Client: A tyrosine sits on a strand in the middle of this site, with a helix to one side and proline-bearing loops around it. The target is a DUF4258 domain-containing protein from Cyanobacteriota.

Target sequence: MQVRNIDPAWIEATLTHPDRIQPNADSQGNTHYRKQIANFGDRWLRVIVNPTVDPQNVITLFFDRRLKS

Starting nanobody: DVQLVESGGGSVQAGGSLRLSCAASGRTSGLVEMAWFRQAPGKEREFVVAIHRRGGYPSYADSVKGRFTISVDNAKDTVYLQMNSLKPEDTAVYYCAAFVFDRSEVELIRYWGLGTQVTVSS

Here is the predicted structure of the unmutated complex.
């Protein structure tokens, strides 16, 4: 539910041009899209979607904890 | 808006193969994923497969793994579904779906094609 302070352009870039895609990331059919956001200290934005459900797809997103390259 | 055009449906005997295609057109700049769902008479629409517009690791429903293969031509925003080893249980209307991010509404919008009939006789 929380998208405050996350630029929609970052969400779009993460979804359309991700640096990493992890399909079937859990037993519920979620796909994780990740992109390193240069304009925000090279932090990794993670966007989670579920393509397997008929009702509206739910977007969950957050920045990953900072990790070594 | 995004328009989806399916093709390739038809009738085949059990054990046979069909190849479906779905082309997306219109405002596709926010296109994220394309998918196939299917609906048999009297049943709810069910997920079959999804793949990112740029290709990669597709997600298949368990009932079709090993028999169905999806591929993408991202230059044309078109997906193909190769359906092998078809069973009578695969009989359904197959719907293409596109998942498009709308930056202004900050939401993922799903568009549907009109569907193409696949009939598998025993």
């Amino acid at each position: 539910m929380q998208v405050r302070n996350i630029d929609p352009a970052w969400i779009e870039a993460t979804l359309t041009h991700p640096d990493r895609i992890q399909p079937n990331a859990d037993s519920q059919g979620n796909t994780h899209y990740r992109k390193q956001i240069a304009n925000f200290g090279d932090r990794w934005l993670r966007v989670i979607v579920n393509p397997t459900v008929d009702p509206q797809n739910v977007i969950t997103l957050f920045f990953d904890r900072r990790l070594k390259s | 808006d995004v328009q989806l055009v399916e093709s390739g449906g038809g009738s085949v005997q059990a054990g046979g193969s069909l190849r479906l295609s779905c082309a997306a057109s219109g405002r596709t700049s926010g296109l994220v994923e394309m998918a196939w769902f299917r609906q048999a008479p009297g049943k709810e629409r069910e997920f079959v497969v999804a793949i990112h517009r740029r290709g990669g690791y597709p997600s298949y429903a368990d009932s079709v793994k090993g028999r169905f293969t999806i591929s993408v031509d991202n230059a044309k925003d078109t997906v193909y579904l190769q359906m092998n080893s078809l069973k009578p249980e695969d009989t359904a209307v197959y719907y293409c779906a596109a998942f498009v991010f709308d930056r202004s509404e900050v939401e993922l919008i799903r568009y549907w094609g009109l569907g193409t009939q696949v009939t598998v006789s025993s």

How does the binder meet that tyrosine?

Consultant: Binder E33 hydrogen-bonds to it, target Y33, while binder H52 packs against it. CDR3 stretches from the target's helix to the loop bearing D54. Numbering is sequential along each chain, not an antibody scheme. Every structure and binding outcome here is a computed prediction, not a measurement.

Client: Does binding survive the binder mutation R103L intact?

Consultant: Yes, it is predicted to. In CDR3, arginine packs on target P8 and A9 and forms a salt bridge with E12. Leucine simply packs on P8 and E12, so the bridge seems dispensable. The starting sequence remains the working design.

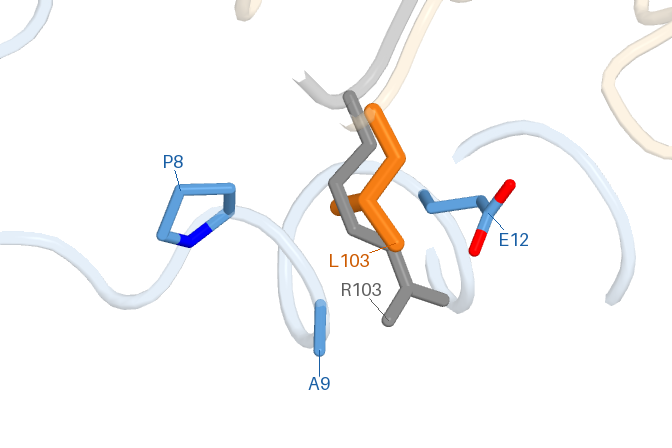
R103L beside target P8, A9 and E12, with the old side chain gray, the new one orange and target residues blue. The close-ups each come from a single predicted structure, whose polar contacts are dashed; the discussion ignores those that don't recur across predictions.

Client: Is the F101E variant an upgrade or a downgrade?

Consultant: A large predicted downgrade, with no reliable pose. This CDR3 phenylalanine lies against target I11, E12, L15 and I59. A carboxylate probably suits neither the greasy patch nor its acidic neighbour.

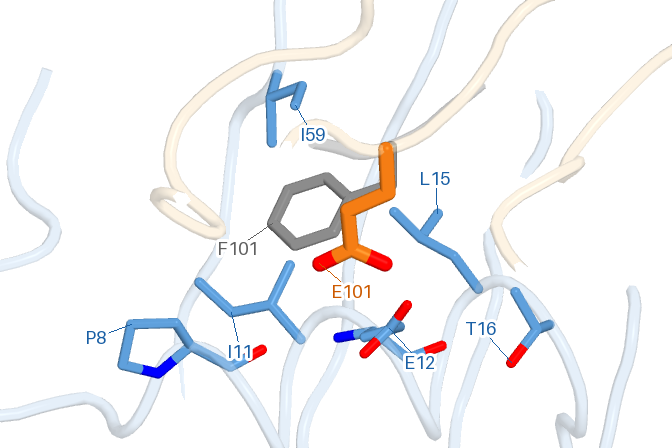
F101E laid onto the earlier pose, near target I11, E12, L15 and I59.

Client: What is the expected affinity change for G30F?

Consultant: None to speak of. This CDR1 glycine grazes target E12 and T16. Phenylalanine packs on E12, but binder S59 loses its hydrogen bond to target N24. Glycine stays.

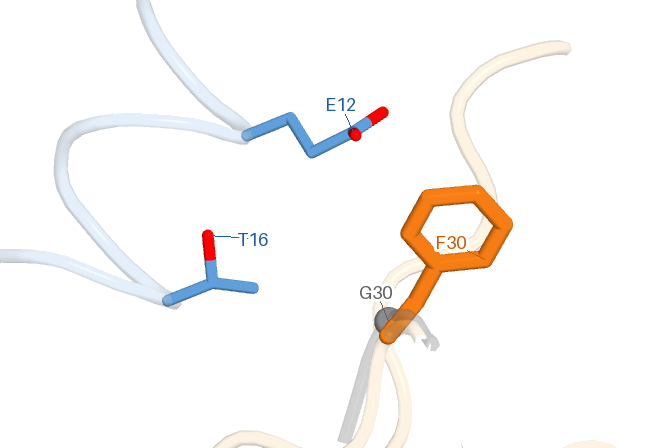
G30F beside target E12 and T16.

Client: If we make F101G, do we lose affinity?

Consultant: Yes, predicted affinity falls sharply, and no convincing complex forms. Glycine adds no charge but leaves nothing to cover target I11, L15 and I59. Together with the glutamate result, this suggests the patch needs nonpolar bulk.

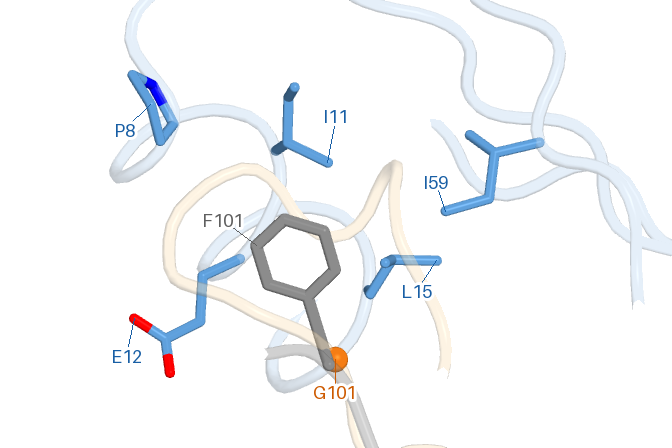
F101G laid onto the earlier pose, near target I11, L15 and I59.

Client: Will the target be bound less tightly after F99L?

Consultant: No, more tightly in the prediction. This CDR3 position trades packing on target P51 and N57 for Q56, and binder R110 gains a hydrogen bond to the backbone of target P51. The smaller side chain may let that loop settle better. This becomes the working design.

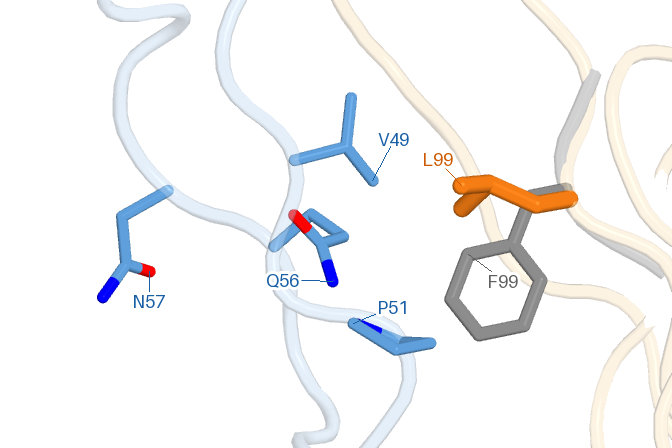
F99L among target V49, P51, Q56 and N57.

Client: Does G55A weaken the interaction?

Consultant: Yes, the modelled interaction weakens. This CDR2 glycine has no lasting contact, and alanine only brushes target I21. Farther off, binder L99 shifts from target Q56 to N57, and binder R110 loses its bond to target P51. The local contacts don't explain why. Glycine stays.

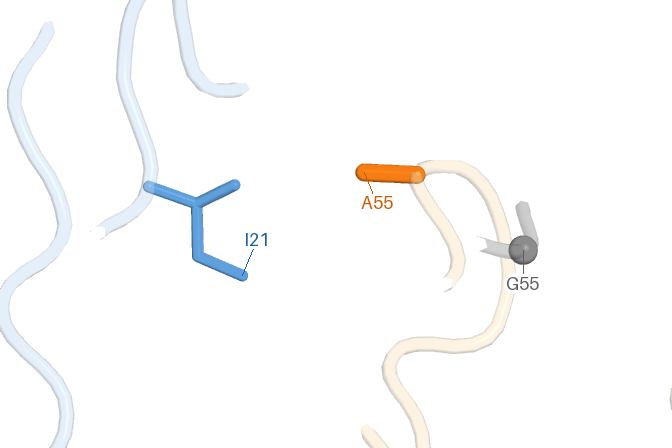
G55A beside target I21.

Client: Does binding survive R110K intact?

Consultant: Yes, by prediction. At the end of CDR3, lysine keeps arginine's hydrogen bonds to the backbone of target P51 and V53 and its packing on D54, though not the salt bridge. A long, positive hydrogen-bond donor appears sufficient. With no gain, arginine stays.

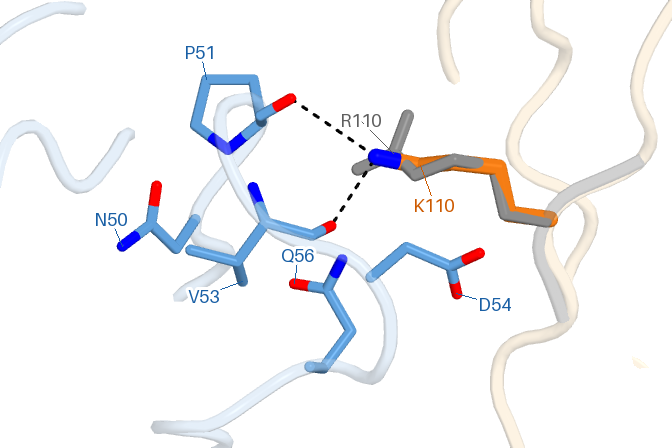
R110K beside target P51, V53 and D54.

Client: Is V32I/E33I/H52N/R103L an upgrade or a downgrade?

Consultant: A steep computed downgrade. Binder I32 and I33 lose their predecessors' contacts with target Y33, including the hydrogen bond. In CDR2, N52 bonds to that tyrosine but gives up histidine's bond to the target's L15 backbone and its packing on T16, P18 and I21. R103L, tolerated earlier, again removes the salt bridge. The losses around the tyrosine look likelier culprits, though none is isolated.

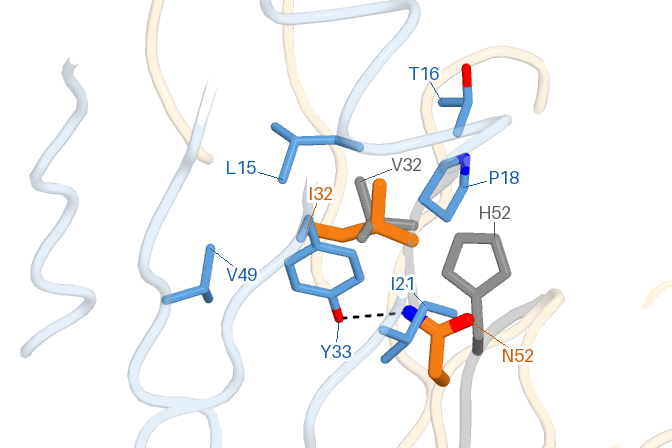
H52N and V32I near target L15, T16, P18, I21 and Y33.

Client: What affinity change is expected for R110F?

Consultant: A large decrease, without a dependable pose. Unlike arginine or lysine, phenylalanine cannot donate hydrogen bonds to the backbone of target P51 and V53 or complement D54's charge, which plausibly explains it.

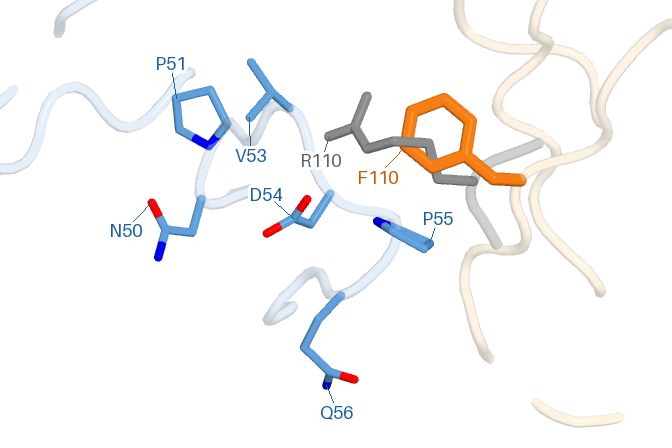
R110F beside target P51, V53 and D54.

Client: If we make G30N/R53W/G55A/Y57T, do we lose affinity?

Consultant: No, we are predicted to gain it. In CDR2, threonine packs on target I21 as well as P23, which tyrosine already reached, and binder R54 adds packing on target T16. Binder N30 only skims the surface, while W53 and A55 make no lasting contact. G55A was unfavorable alone, so context seems to matter, and no single mutation earns the credit. All four enter the working design.

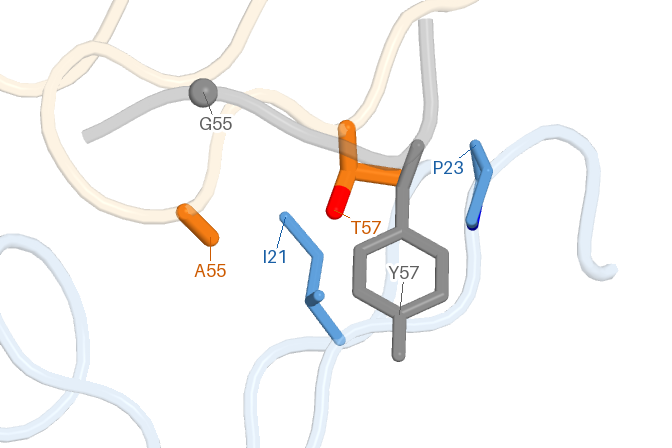
Y57T and G55A near target I21 and P23.

Client: Will the target be bound less tightly after T57V/L99H/F101K/L108M?

Consultant: Yes, far less tightly in the model, which finds no credible pose. Binder T57 normally touches target I21 and P23, L99 touches Q56, and binder L108 covers target V49, Q56 and I59. Putting a charge in place of binder F101 is suspect, given the earlier variants there, but the other mutations may contribute.

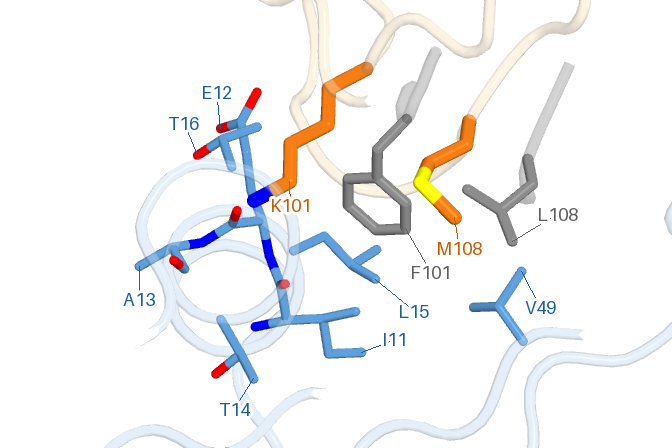
L108M and F101K laid onto the earlier pose, near target I11, E12, L15 and V49.

Client: Does A50D/H52S/R54E/F101L weaken the interaction?

Consultant: Yes, severely by prediction, and the pose becomes uncertain. Serine is probably too short for histidine's contacts from target L15 to Y33. Glutamate reverses the charge facing target T16 and H17, aspartate adds one near P51, and leucine offers the helix less surface. Their effects cannot be separated.

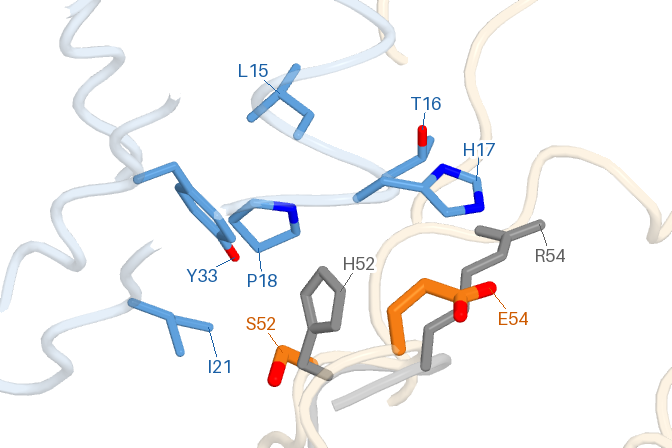
H52S and R54E laid onto the earlier pose, near target L15, T16, H17, P18, I21 and Y33.

Client: Does binding survive S29P/L31F/R54K/S59R intact?

Consultant: No, it is predicted to weaken greatly. Binder K54 still packs on target H17 but loses arginine's hydrogen bond there and its contact with T16. Binder R59 gains packing on target N24. The CDR1 positions hardly reach the target, so any harm from them may come through loop shape. The cause stays unresolved.

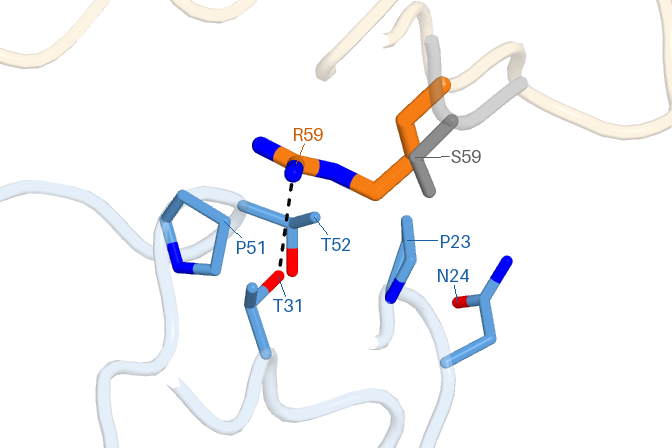
S59R near target P23, N24 and T31.

Client: Is N30G/A55Y/P58A/E105G an upgrade or a downgrade?

Consultant: A major predicted downgrade, with no trustworthy pose. None of these binder positions does more than graze the target, so lost contacts don't explain it. Adding glycines and removing a proline might loosen the loops, or tyrosine might crowd CDR2.

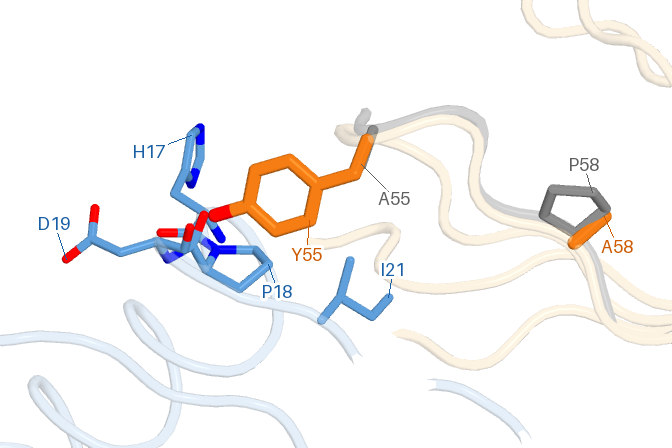
A55Y and P58A laid onto the earlier pose, near target H17, P18, D19 and I21.

Client: What is the expected affinity change for L31I/R54K/R103T/R110E?

Consultant: A large decrease, again with no settled pose. Binder L31 is peripheral, but the three arginines engage target H17, E12 and D54 respectively. Glutamate at 110 would face an acid and backbone carbonyls, making repulsion a plausible, though unisolated, cause.

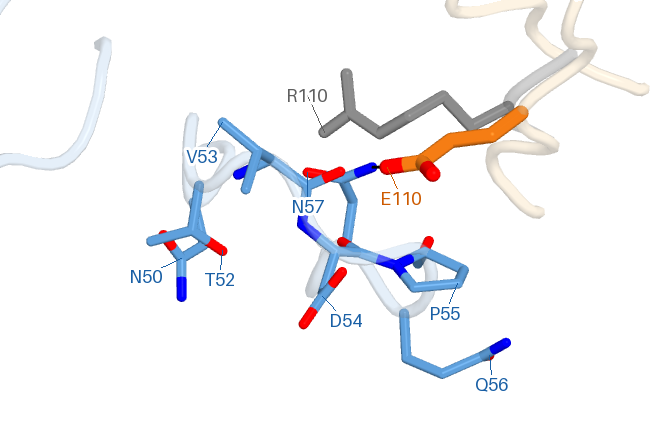
R110E near target V53, D54 and Q56.

Client: If we make V106P, do we lose affinity?

Consultant: Yes, computed affinity drops steeply. Proline packs on target P8 just as valine does, but binder F101 and L108 both lose target I59, and binder R110 stops packing on target D54. Proline's constrained backbone probably reshapes CDR3.

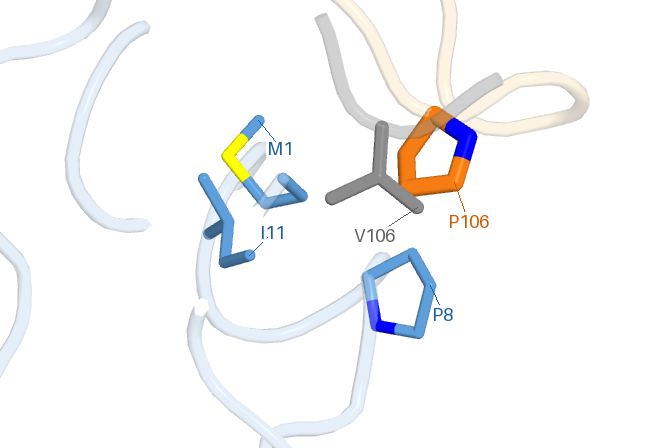
V106P beside target M1, P8 and I11.

Client: Will the target be bound less tightly after S59H?

Consultant: No, about equally tightly in the prediction. In CDR2, histidine packs on target P23 and N24, which serine only brushes, while binder R110 loses packing on target D54. The added contact brings no net benefit, so serine stays.

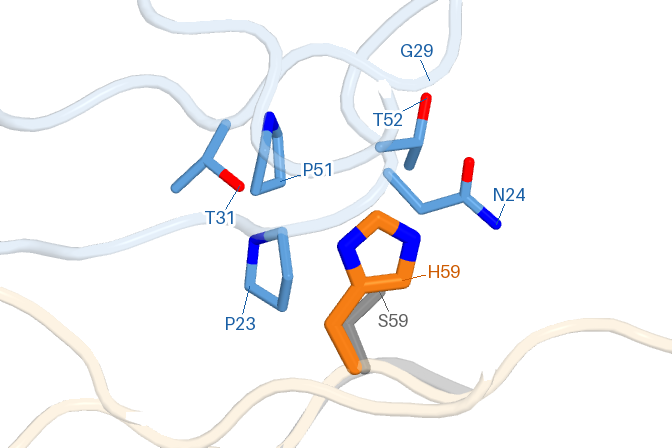
S59H near target P23 and N24.

Client: Does R54Y weaken the interaction?

Consultant: Yes, the predicted interaction weakens. Tyrosine keeps the packing on target T16 and H17 but not the hydrogen bond to H17, and binder R110 loses its packing and salt bridge with target D54. Either might contribute, although both bonds also vanish in the tolerated R110K variant. Arginine stays.

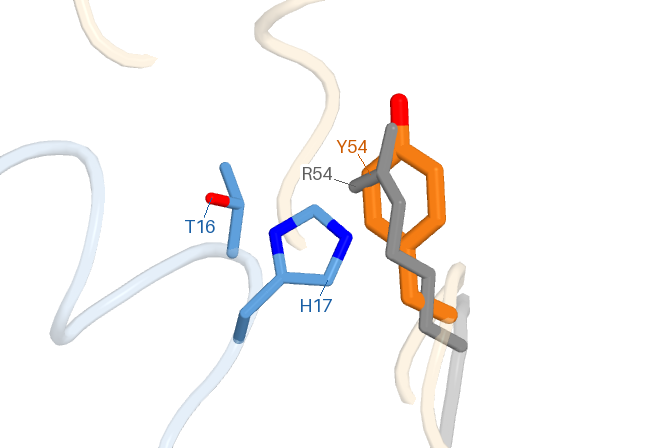
R54Y beside target T16 and H17.

Client: Which design comes out best overall?

Consultant: The one carrying G30N/R53W/G55A/Y57T/F99L. It is predicted to bind far better than the start, with moderate confidence in its interface.

Final sequence: DVQLVESGGGSVQAGGSLRLSCAASGRTSNLVEMAWFRQAPGKEREFVVAIHWRAGTPSYADSVKGRFTISVDNAKDTVYLQMNSLKPEDTAVYYCAALVFDRSEVELIRYWGLGTQVTVSS

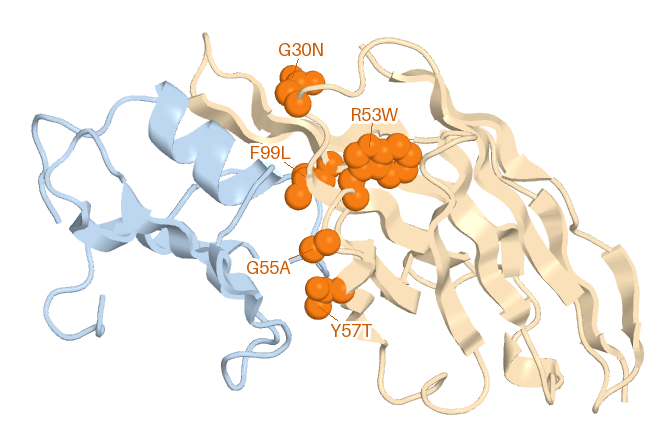
The final complex, with the target pale blue, the binder pale orange and side chains that differ from the start as orange spheres.

Client: So what does this target want from a binder?

Consultant: The predictions favor two anchors in CDR3. One is a large nonpolar side chain, phenylalanine at binder 101, over target I11, L15 and I59, with binder L108 alongside. The other is arginine or lysine at binder 110, donating hydrogen bonds to the loop backbone beside target D54. Leucine is preferred to phenylalanine at binder 99, and arginine to tyrosine at binder 54.

They also favor keeping binder E33 and H52 around target Y33, and threonine at binder 57 against target I21 and P23, though that evidence comes from combined mutations. Binder positions 30, 59 and 103 each tolerate a quite different side chain. The changes to avoid are charge or lost bulk at binder 101, a nonpolar ring or probably an acid at 110, and proline at 106.